# Designing a minibinder for a 2-oxoacid dehydrogenase acyltransferase

Our target is a protein from Eubacteriales containing a 2-oxoacid dehydrogenase acyltransferase catalytic domain.

Target sequence: MEIKVKGMRKIISQRMSESWHTSPRVVFTLSVDMTKVQAYLERVNEGVNDKLQKVTLNHVLMKVCAEAMKEYEYVNGSIDDENIILHETINIGLAVAVENGLIVPNVKDIGSKDIKTIAAECNNVVARARENKITMDDITGGTFTISNLGMMGIESFSPIINQPEAAILGVNKITPTPVVIGGEIAVRPMMNLNLVADHRIMDGAYAAGYLRRVKDLLETTE

Our starting binder, 66 residues long: DDEEEEEEELIKLGFEVQKEVAEEFKDDLLMLTLRFFRAKDGSLKFRIALLNKNGNIYVADFKLEQ

Predicted complex (target, then binder):
């Protein structure tokens, strides 16, 4: 008798779909010169002693992604069985590592908030997520997601879209990199961004345009 | 209040299922995401999305038992 398994893995596997979901997706990667963002983060955090008030790269990305959506509103959309939904508010989720995986709390209405408000709210909800003190409101209603693996040294990855959201941004390690500027070699802090977008909602040129706008905003941060 | 109790119970169940999935898949697991949402019929559910080392994606939706 070789039937060994009626364990939890078999039951869980049977309840989880085995089918590879092959939703049409577009995937783009751009490298971003983070010089100005790093300088901005130093300035905005000068004199900040409270960890919950500290502005991080993720908060800058939230603000920038939301600003770019003003020109690329379908990025903030969702798709259900039959309809594309364009959301009036921008609620950006940040993937957070917890004991057994990831959860994605979100910060509501990013487009109406300044960077310090975004940081305070994001730091608060992330802390509560790690302490198992989240509410249902914290983890529902997201319209776009940022997944940052830079602290793990990842240089590029294709994150999984959090359906029904239209897209997800992967954030990677900042690495000192020789680049050419004005015909001369310089070392710049370079970071790859990966955008995965649902091709049912936007075409490749649209998604690429959005990611290019995010890059431009980051490289001109003041 | 009854809605808050159901929400808290669903959140707890979601983390328990995430834990069970993580233990069951162990070394074959690359990414495991827990997401909560309200379905079209108004019910609250959660979704487990799993990426394994072969690049396969498994998705399952769960709700409170009645």
């Amino acid at each position: 008798m070789e039937i060994k398994v009626k364990g939890m893995r078999k039951i869980i596997s049977q309840r989880m779909s085995e089918s590879w979901h092959t939703s049409p997706r577009v995937v783009f990667t751009l490298s971003v010169d983070m010089t100005k963002v790093q300088a901005y983060l130093e300035r905005v955090n000068e004199g900040v002693n409270d960890k919950l008030q500290k502005v991080t790269l993720n908060h800058v990305l939230m603000k920038v992604c939301a600003e770019a959506m003003k020109e690329y509103e379908y990025v903030n959309g969702s798709i259900d069985d039959e309809n594309i939904i364009l959301h009036e508010t921008i609620n950006i989720g940040l993937a957070v590592a917890v004991e057994n995986g990831l959860i994605v709390p979100n910060v509501k209405d990013i487009g109406s908030k300044d960077i310090k408000t975004i940081a305070a709210e994001c730091n608060n909800v992330v802390a509560r997520a790690r302490e198992n003190k989240i509410t249902m409101d914290d983890i529902t209603g997201g319209t776009f997601t940022i997944s940052n693996l830079g602290m793990m040294g990842i240089e590029s990855f294709s994150p999984i879209i959090n359906q029904p959201e239209a897209a997800i941004l992967g954030v990677n390690k900042i690495t000192p990199t020789p680049v050419v500027i004005g015909g001369e070699i310089a070392v710049r802090p370079m970071m790859n961004l990966n955008l995965v977008a649902d091709h049912r909602i936007m075409d490749g040129a649209y998604a690429a345009g959005y990611l290019r706008r995010v890059k431009d905003l980051l490289e001109t941060t003041e | 209040d009854d809605e808050e109790e159901e929400e808290e119970e669903l959140i707890k169940l979601g983390f328990e299922v995430q834990k069970e999935v993580a233990e069951e898949f162990k070394d074959d697991l690359l990414m495991l995401t827990l997401r909560f949402f309200r379905a079209k019929d108004g019910s609250l559910k959660f979704r487990i999305a799993l990426l394994n080392k072969n690049g396969n994606i498994y998705v399952a939706d769960f709700k409170l038992e009645q």

Let's look at the site. The binder's first strand pairs with the backbone of target L102, while its helix lies against target N100, I103 and the hydrophobic patch around M136. Its strands also reach target M16, W20, I160 and N162.

Every structure and outcome you will meet is a model's prediction, with no experiment behind it. We compare each candidate with the current lead, beginning with the starting binder.

## V59A

We begin on the binder's third strand, where V59 only grazes target M16. V59A is predicted to improve binding by a large margin, and becomes the current lead. The alanine rests against target W20. Removing the branched side chain may let this strand settle closer to the target.

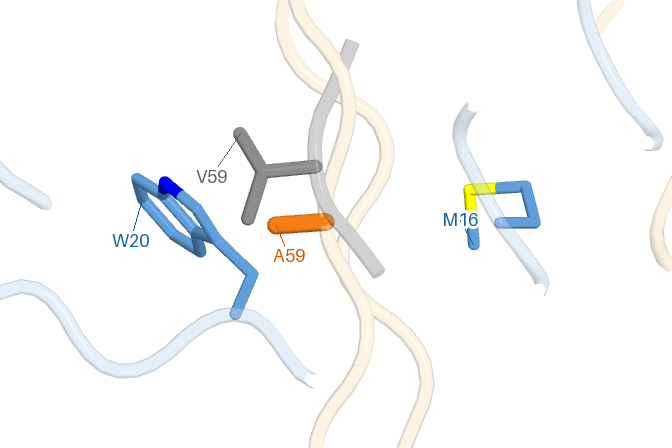
V59A beside target M16 and W20, with the old side chain gray, the new one orange and target residues blue. The close-ups each come from a single predicted structure, whose polar contacts are dashed; the text follows the consensus of the predictions, so the two can differ.

## L32R and Q66R

Binder L32 forms a backbone hydrogen bond with target L102, while Q66 has no lasting contact. The double variant is expected to bind far less strongly. R32 loses that bond and merely brushes the target, and R66 stays free. Disturbed strand pairing is the likelier cause.

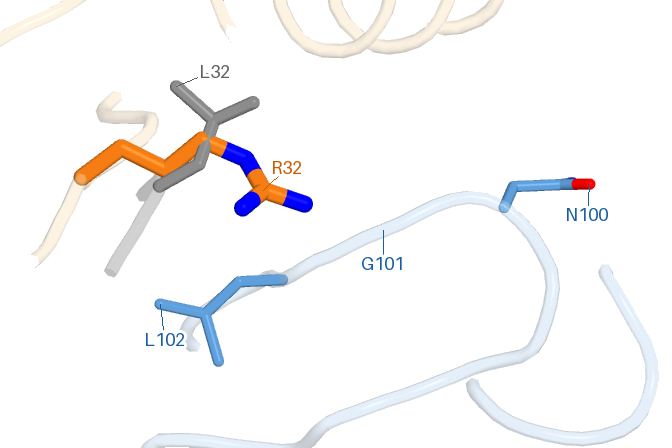
L32R with target N100, G101 and L102.

## I11K and R35K

Binder I11 nestles among target T135, M136 and I139. Binder R35 touches target V104, hydrogen-bonds to N162 and forms a salt bridge with E165. Scoring these mutations predicts much poorer binding, and the binder can no longer be placed reliably. I suspect the charge introduced into the hydrophobic patch, though we cannot separate the two lysines.

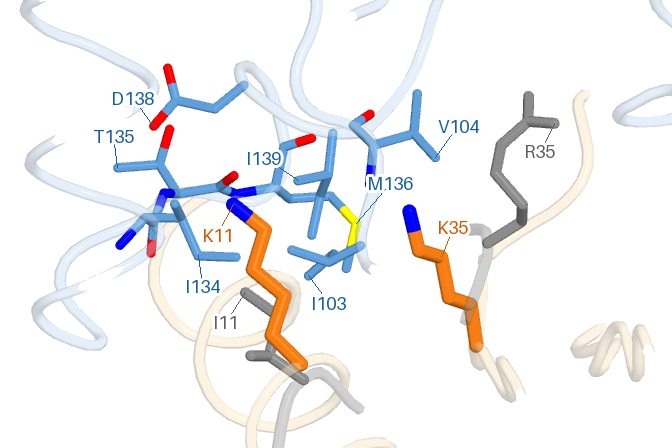
I11K and R35K, overlaid on the earlier pose, with target V104, T135, M136 and I139.

## Q18T and A22H

Here we examine two helix mutations. Binder Q18 touches target N100 and hydrogen-bonds to the L102 backbone, while A22 just reaches N100. Predicted binding is greatly diminished, with no trustworthy arrangement of the complex. Threonine may be too short and suits helices poorly, or histidine may crowd the target's loop.

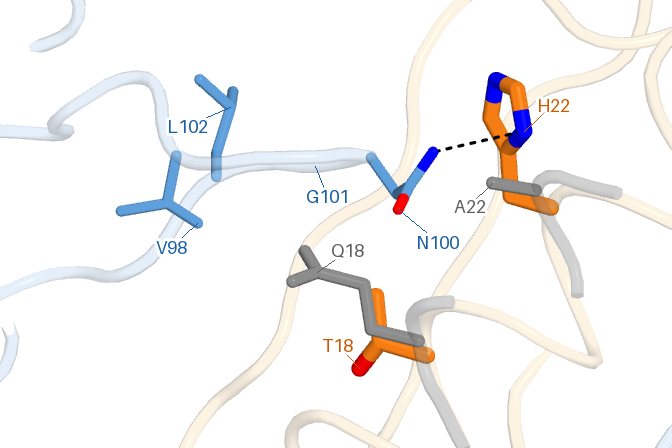
Q18T and A22H near target N100, G101 and L102.

## Q18S and K63M

Now binder Q18, with those same contacts, becomes serine, and binder K63, which skims target M1 and I3, becomes methionine. This pair is predicted to impair binding severely, and the placement is again uncertain. Two candidates with a short residue at 18 hint that reach matters, although each carries a second mutation.

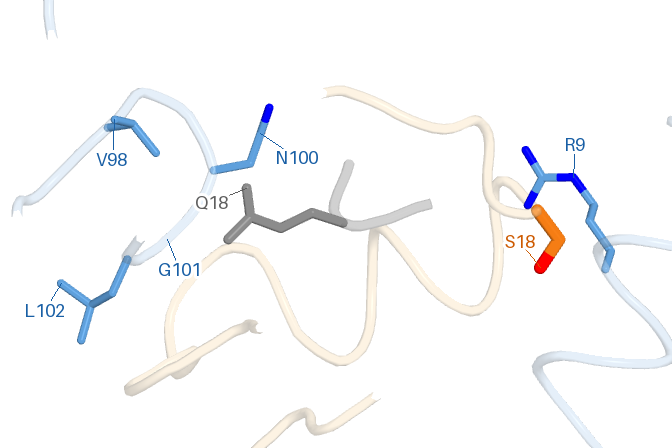
Q18S, overlaid on the earlier pose, with target N100, G101 and L102.

## E23D and L34A

Binder E23 lightly touches target R9, and L34 supplies another backbone hydrogen bond to target L102. The variant is expected to bind far less strongly, and has no dependable docked structure. Alanine can still make backbone bonds, but losing leucine's bulk may loosen the strand. Aspartate could also weaken the helix.

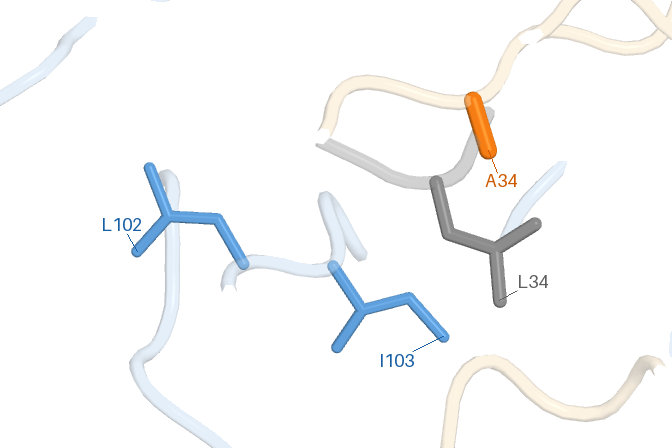
L34A, overlaid on the earlier pose, beside target L102 and I103.

## L32I and F36I

Binder L32 pairs with target L102, and F36 leans on target M136 and I139. Scoring two isoleucines here predicts much poorer binding, with no convincing fit. Both positions stay hydrophobic, so shape may matter: isoleucine branches near the backbone and lacks phenylalanine's broad ring.

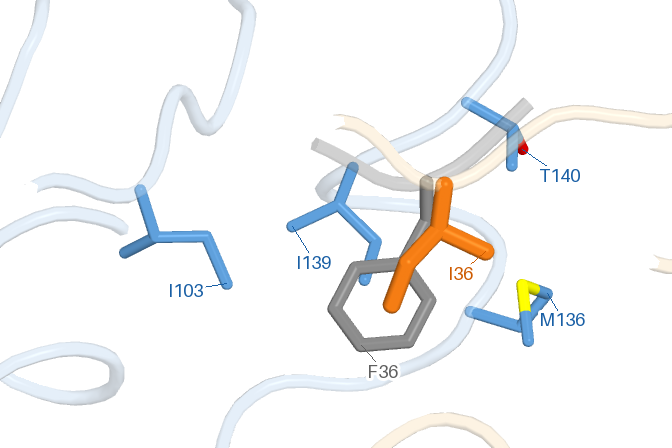
F36I with target I103, M136 and I139.

## L32H and F36K

Here we examine the same strand-pairing and patch-facing positions with polar replacements. Binding is expected to be sharply diminished, and the binder's position is unresolved. Lysine seems a poor partner for target M136 and I139, but histidine may share the blame.

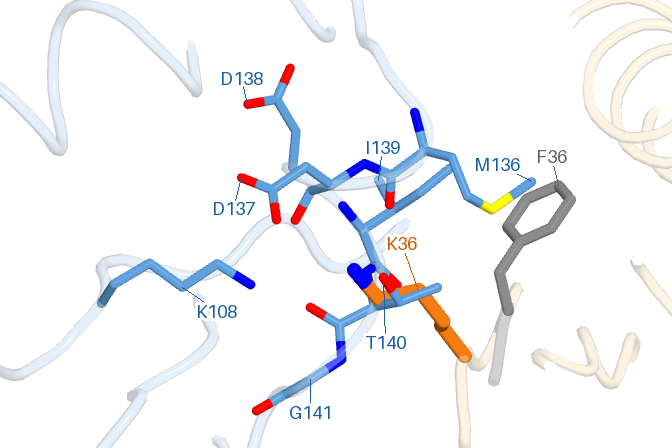
F36K, overlaid on the earlier pose, with target M136, I139 and T140.

## E7N

Binder E7 lies against target M136. E7N is predicted to make little difference to binding, so we keep the current lead. Asparagine maintains the contact, which suggests that it does not depend on a negative charge.

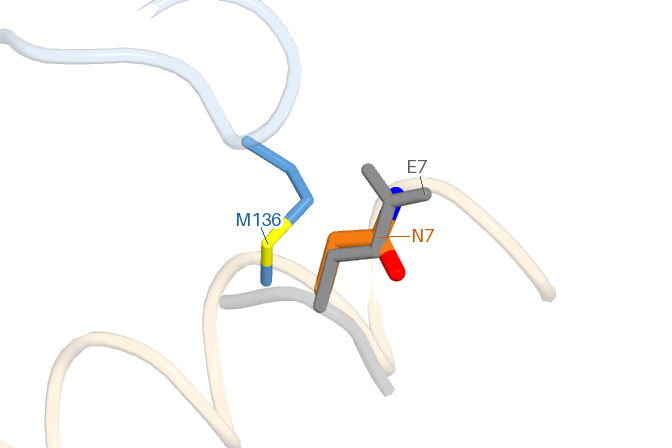
E7N beside target M136.

## F25H and R35H

Binder F25 touches target M16, and R35 has its network with target V104, N162 and E165. The variant is predicted to bind more strongly, and both histidines enter the current lead. H25 has no persistent target contact, and H35 keeps N162 but gives up the salt bridge. Binder F62 gains target R15, while binder L50 loses M16. These contacts don't readily explain the gain, and neither mutation can claim it alone.

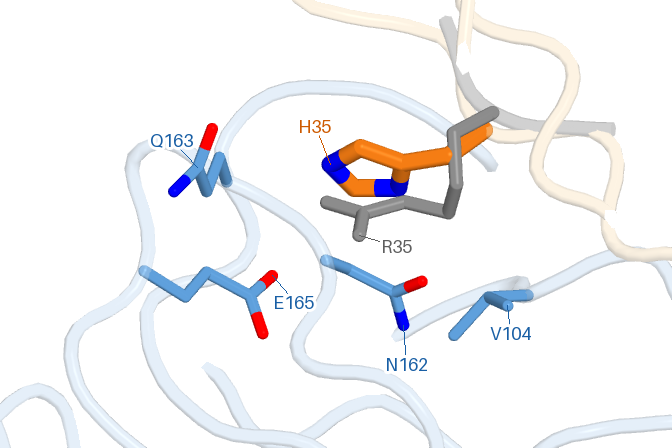
R35H with target V104, N162, Q163 and E165.

## E7M and I57Y

Binder E7 meets target M136, and I57 meets target I160. Scoring this pair predicts much poorer binding. Both contacts survive, and Y57 adds target W20 and a hydrogen bond to the S158 backbone. But notice the other end of the site: binder L10 and F36 lose target M136, and I11 loses T135. Either mutation may be shifting the binder away from that patch.

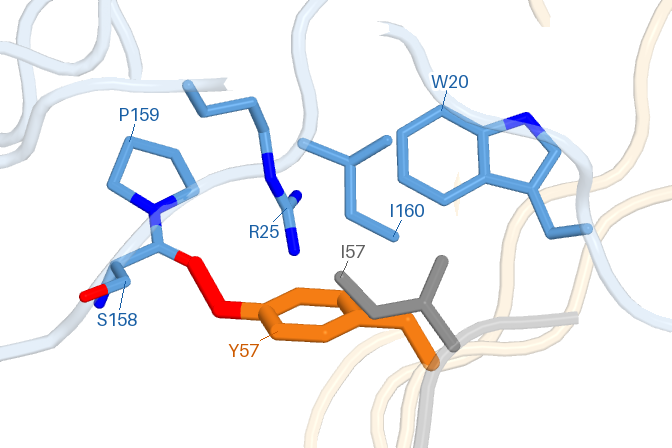
I57Y with target W20, S158 and I160.

## E9D and K19R

Here we examine two charge-preserving mutations. Binder E9 grazes target M1, and K19 rests on target N100. Predicted binding is essentially unaffected, and the current lead stays. D9 drops its faint contact, R19 keeps N100, and binder A22 joins it there. Either long, positive side chain seems adequate at 19.

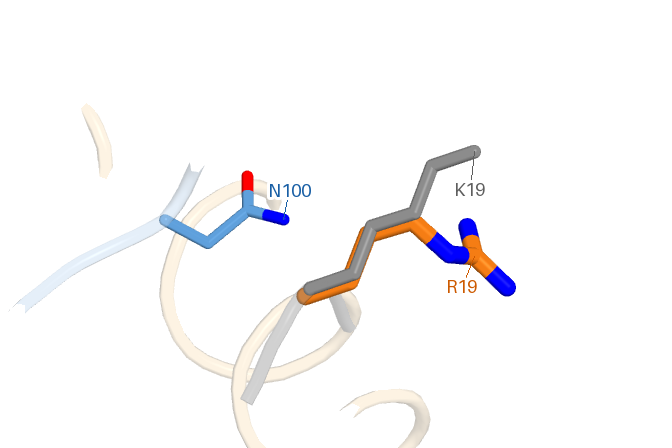
K19R beside target N100.

## R47H

Binder R47, on the second strand, lies along target Q163 and hydrogen-bonds to its backbone. R47H is predicted to impair binding severely. Histidine still touches Q163, but the bond is gone. Despite a few gains elsewhere, binder L10, I11 and F36 each lose a contact around target T135 and M136. Arginine's long reach may help hold the whole binder in position.

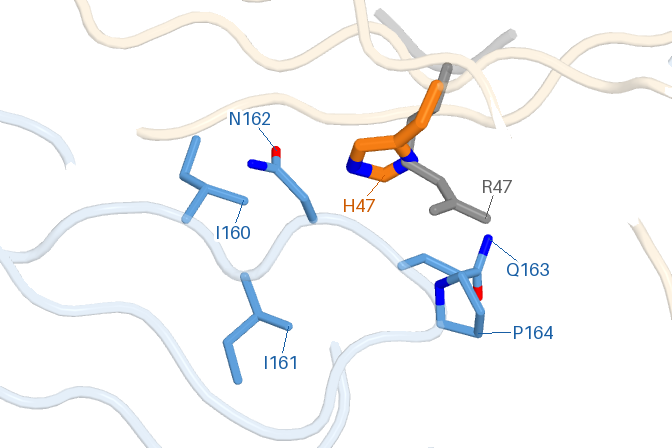
R47H with target N162, Q163 and P164.

## F15W and F36I

Binder F15 sits against target I103 and I134, and F36 against M136 and I139. The variant is expected to bind far less strongly, and no reliable complex emerges. Tryptophan may be too large, but F36I has already appeared in a poor candidate, so it could be responsible.

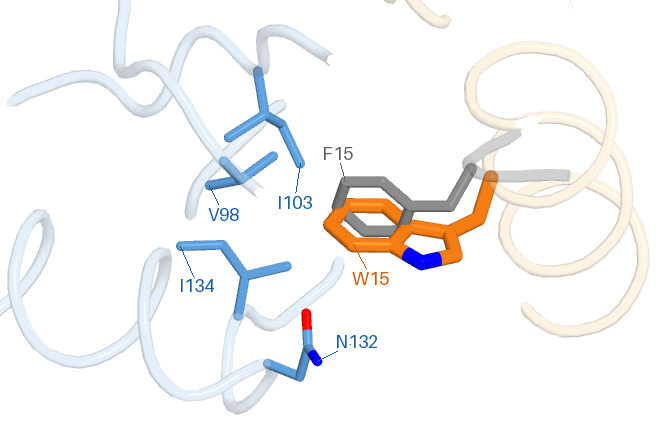
F15W with target V98, I103 and I134.

## T33I and R47I

Binder T33 touches target L102, and R47 bonds to the target Q163 backbone. Scoring these mutations predicts much poorer binding. Both isoleucines keep their neighbours, but the hydrogen bond disappears. Binder I11 loses target T135 and F15 loses I134, although D61 gains a salt bridge with target R15. The echo of R47H points to the missing arginine, without clearing T33I.

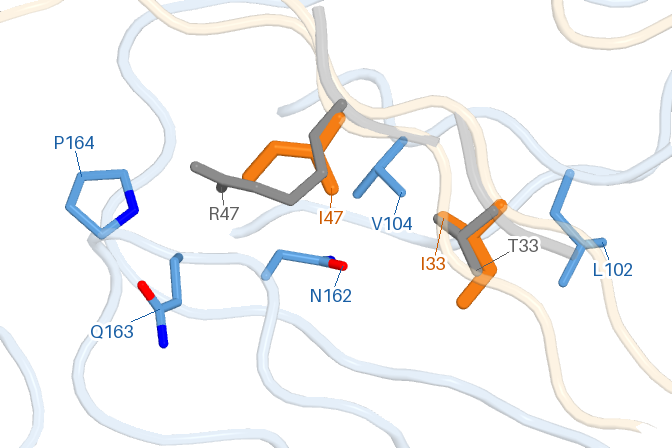
T33I and R47I with target L102, N162 and Q163.

## E8K and Q18M

Here we examine binder E8, which has no regular target contact, and Q18, which touches target N100 and G101 and bonds to the L102 backbone. Predicted binding is enhanced, and both mutations enter the current lead. M18 keeps N100 and G101 without the hydrogen bond, and binder L34 gains target I103. Recalling threonine and serine, we might infer that length matters more than polarity at 18. K8 stays clear of the target, but could contribute by easing repulsion in a very acidic helix.

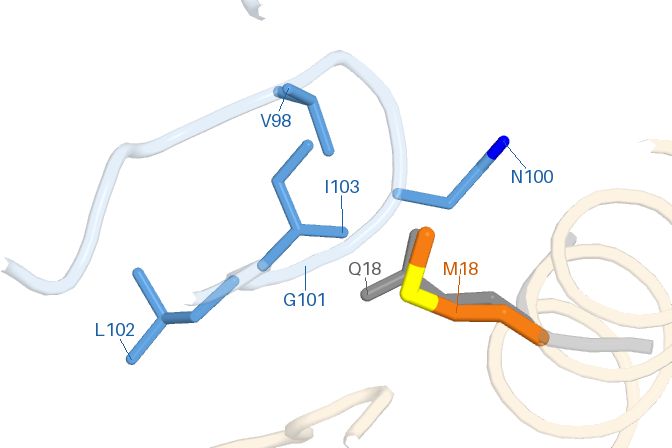
Q18M with target N100, G101, L102 and I103.

## What this target wants from a binder

That last candidate is our best overall. It carries E8K, Q18M, F25H, R35H and V59A, has a confidently modelled interface, and is predicted to bind far better than the start.

Final sequence: DDEEEEEKELIKLGFEVMKEVAEEHKDDLLMLTLHFFRAKDGSLKFRIALLNKNGNIYAADFKLEQ

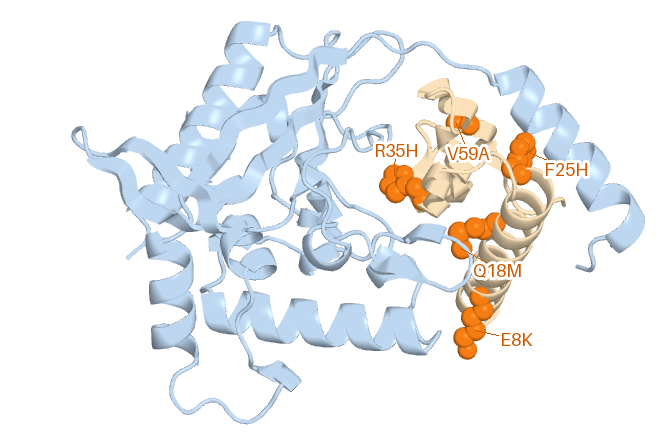
The final complex, with the target pale blue, the binder pale orange and the mutated side chains as orange spheres.

So what do the predictions favor? They favor a strand paired with target L102 through binder L32 and L34, and hydrophobic cover from binder I11, F15 and F36 over target I103, I134, M136 and I139. The evidence for these side chains comes from paired mutations, so hold each assignment loosely.

Single mutations speak more clearly, favoring arginine at binder 47, reaching the target Q163 backbone, and alanine at 59, whose backbone bonds to target S19 in the final model. Position 18 appears to want a long, flexible side chain. Histidine serves at 35 without the salt bridge to target E165, and positions 7 and 19 accept modest changes.

Finally, the predictions argue against putting charge into the hydrophobic patch, shortening binder residues 18 or 47, disturbing the paired strand, or gaining contacts elsewhere at the cost of those around target M136.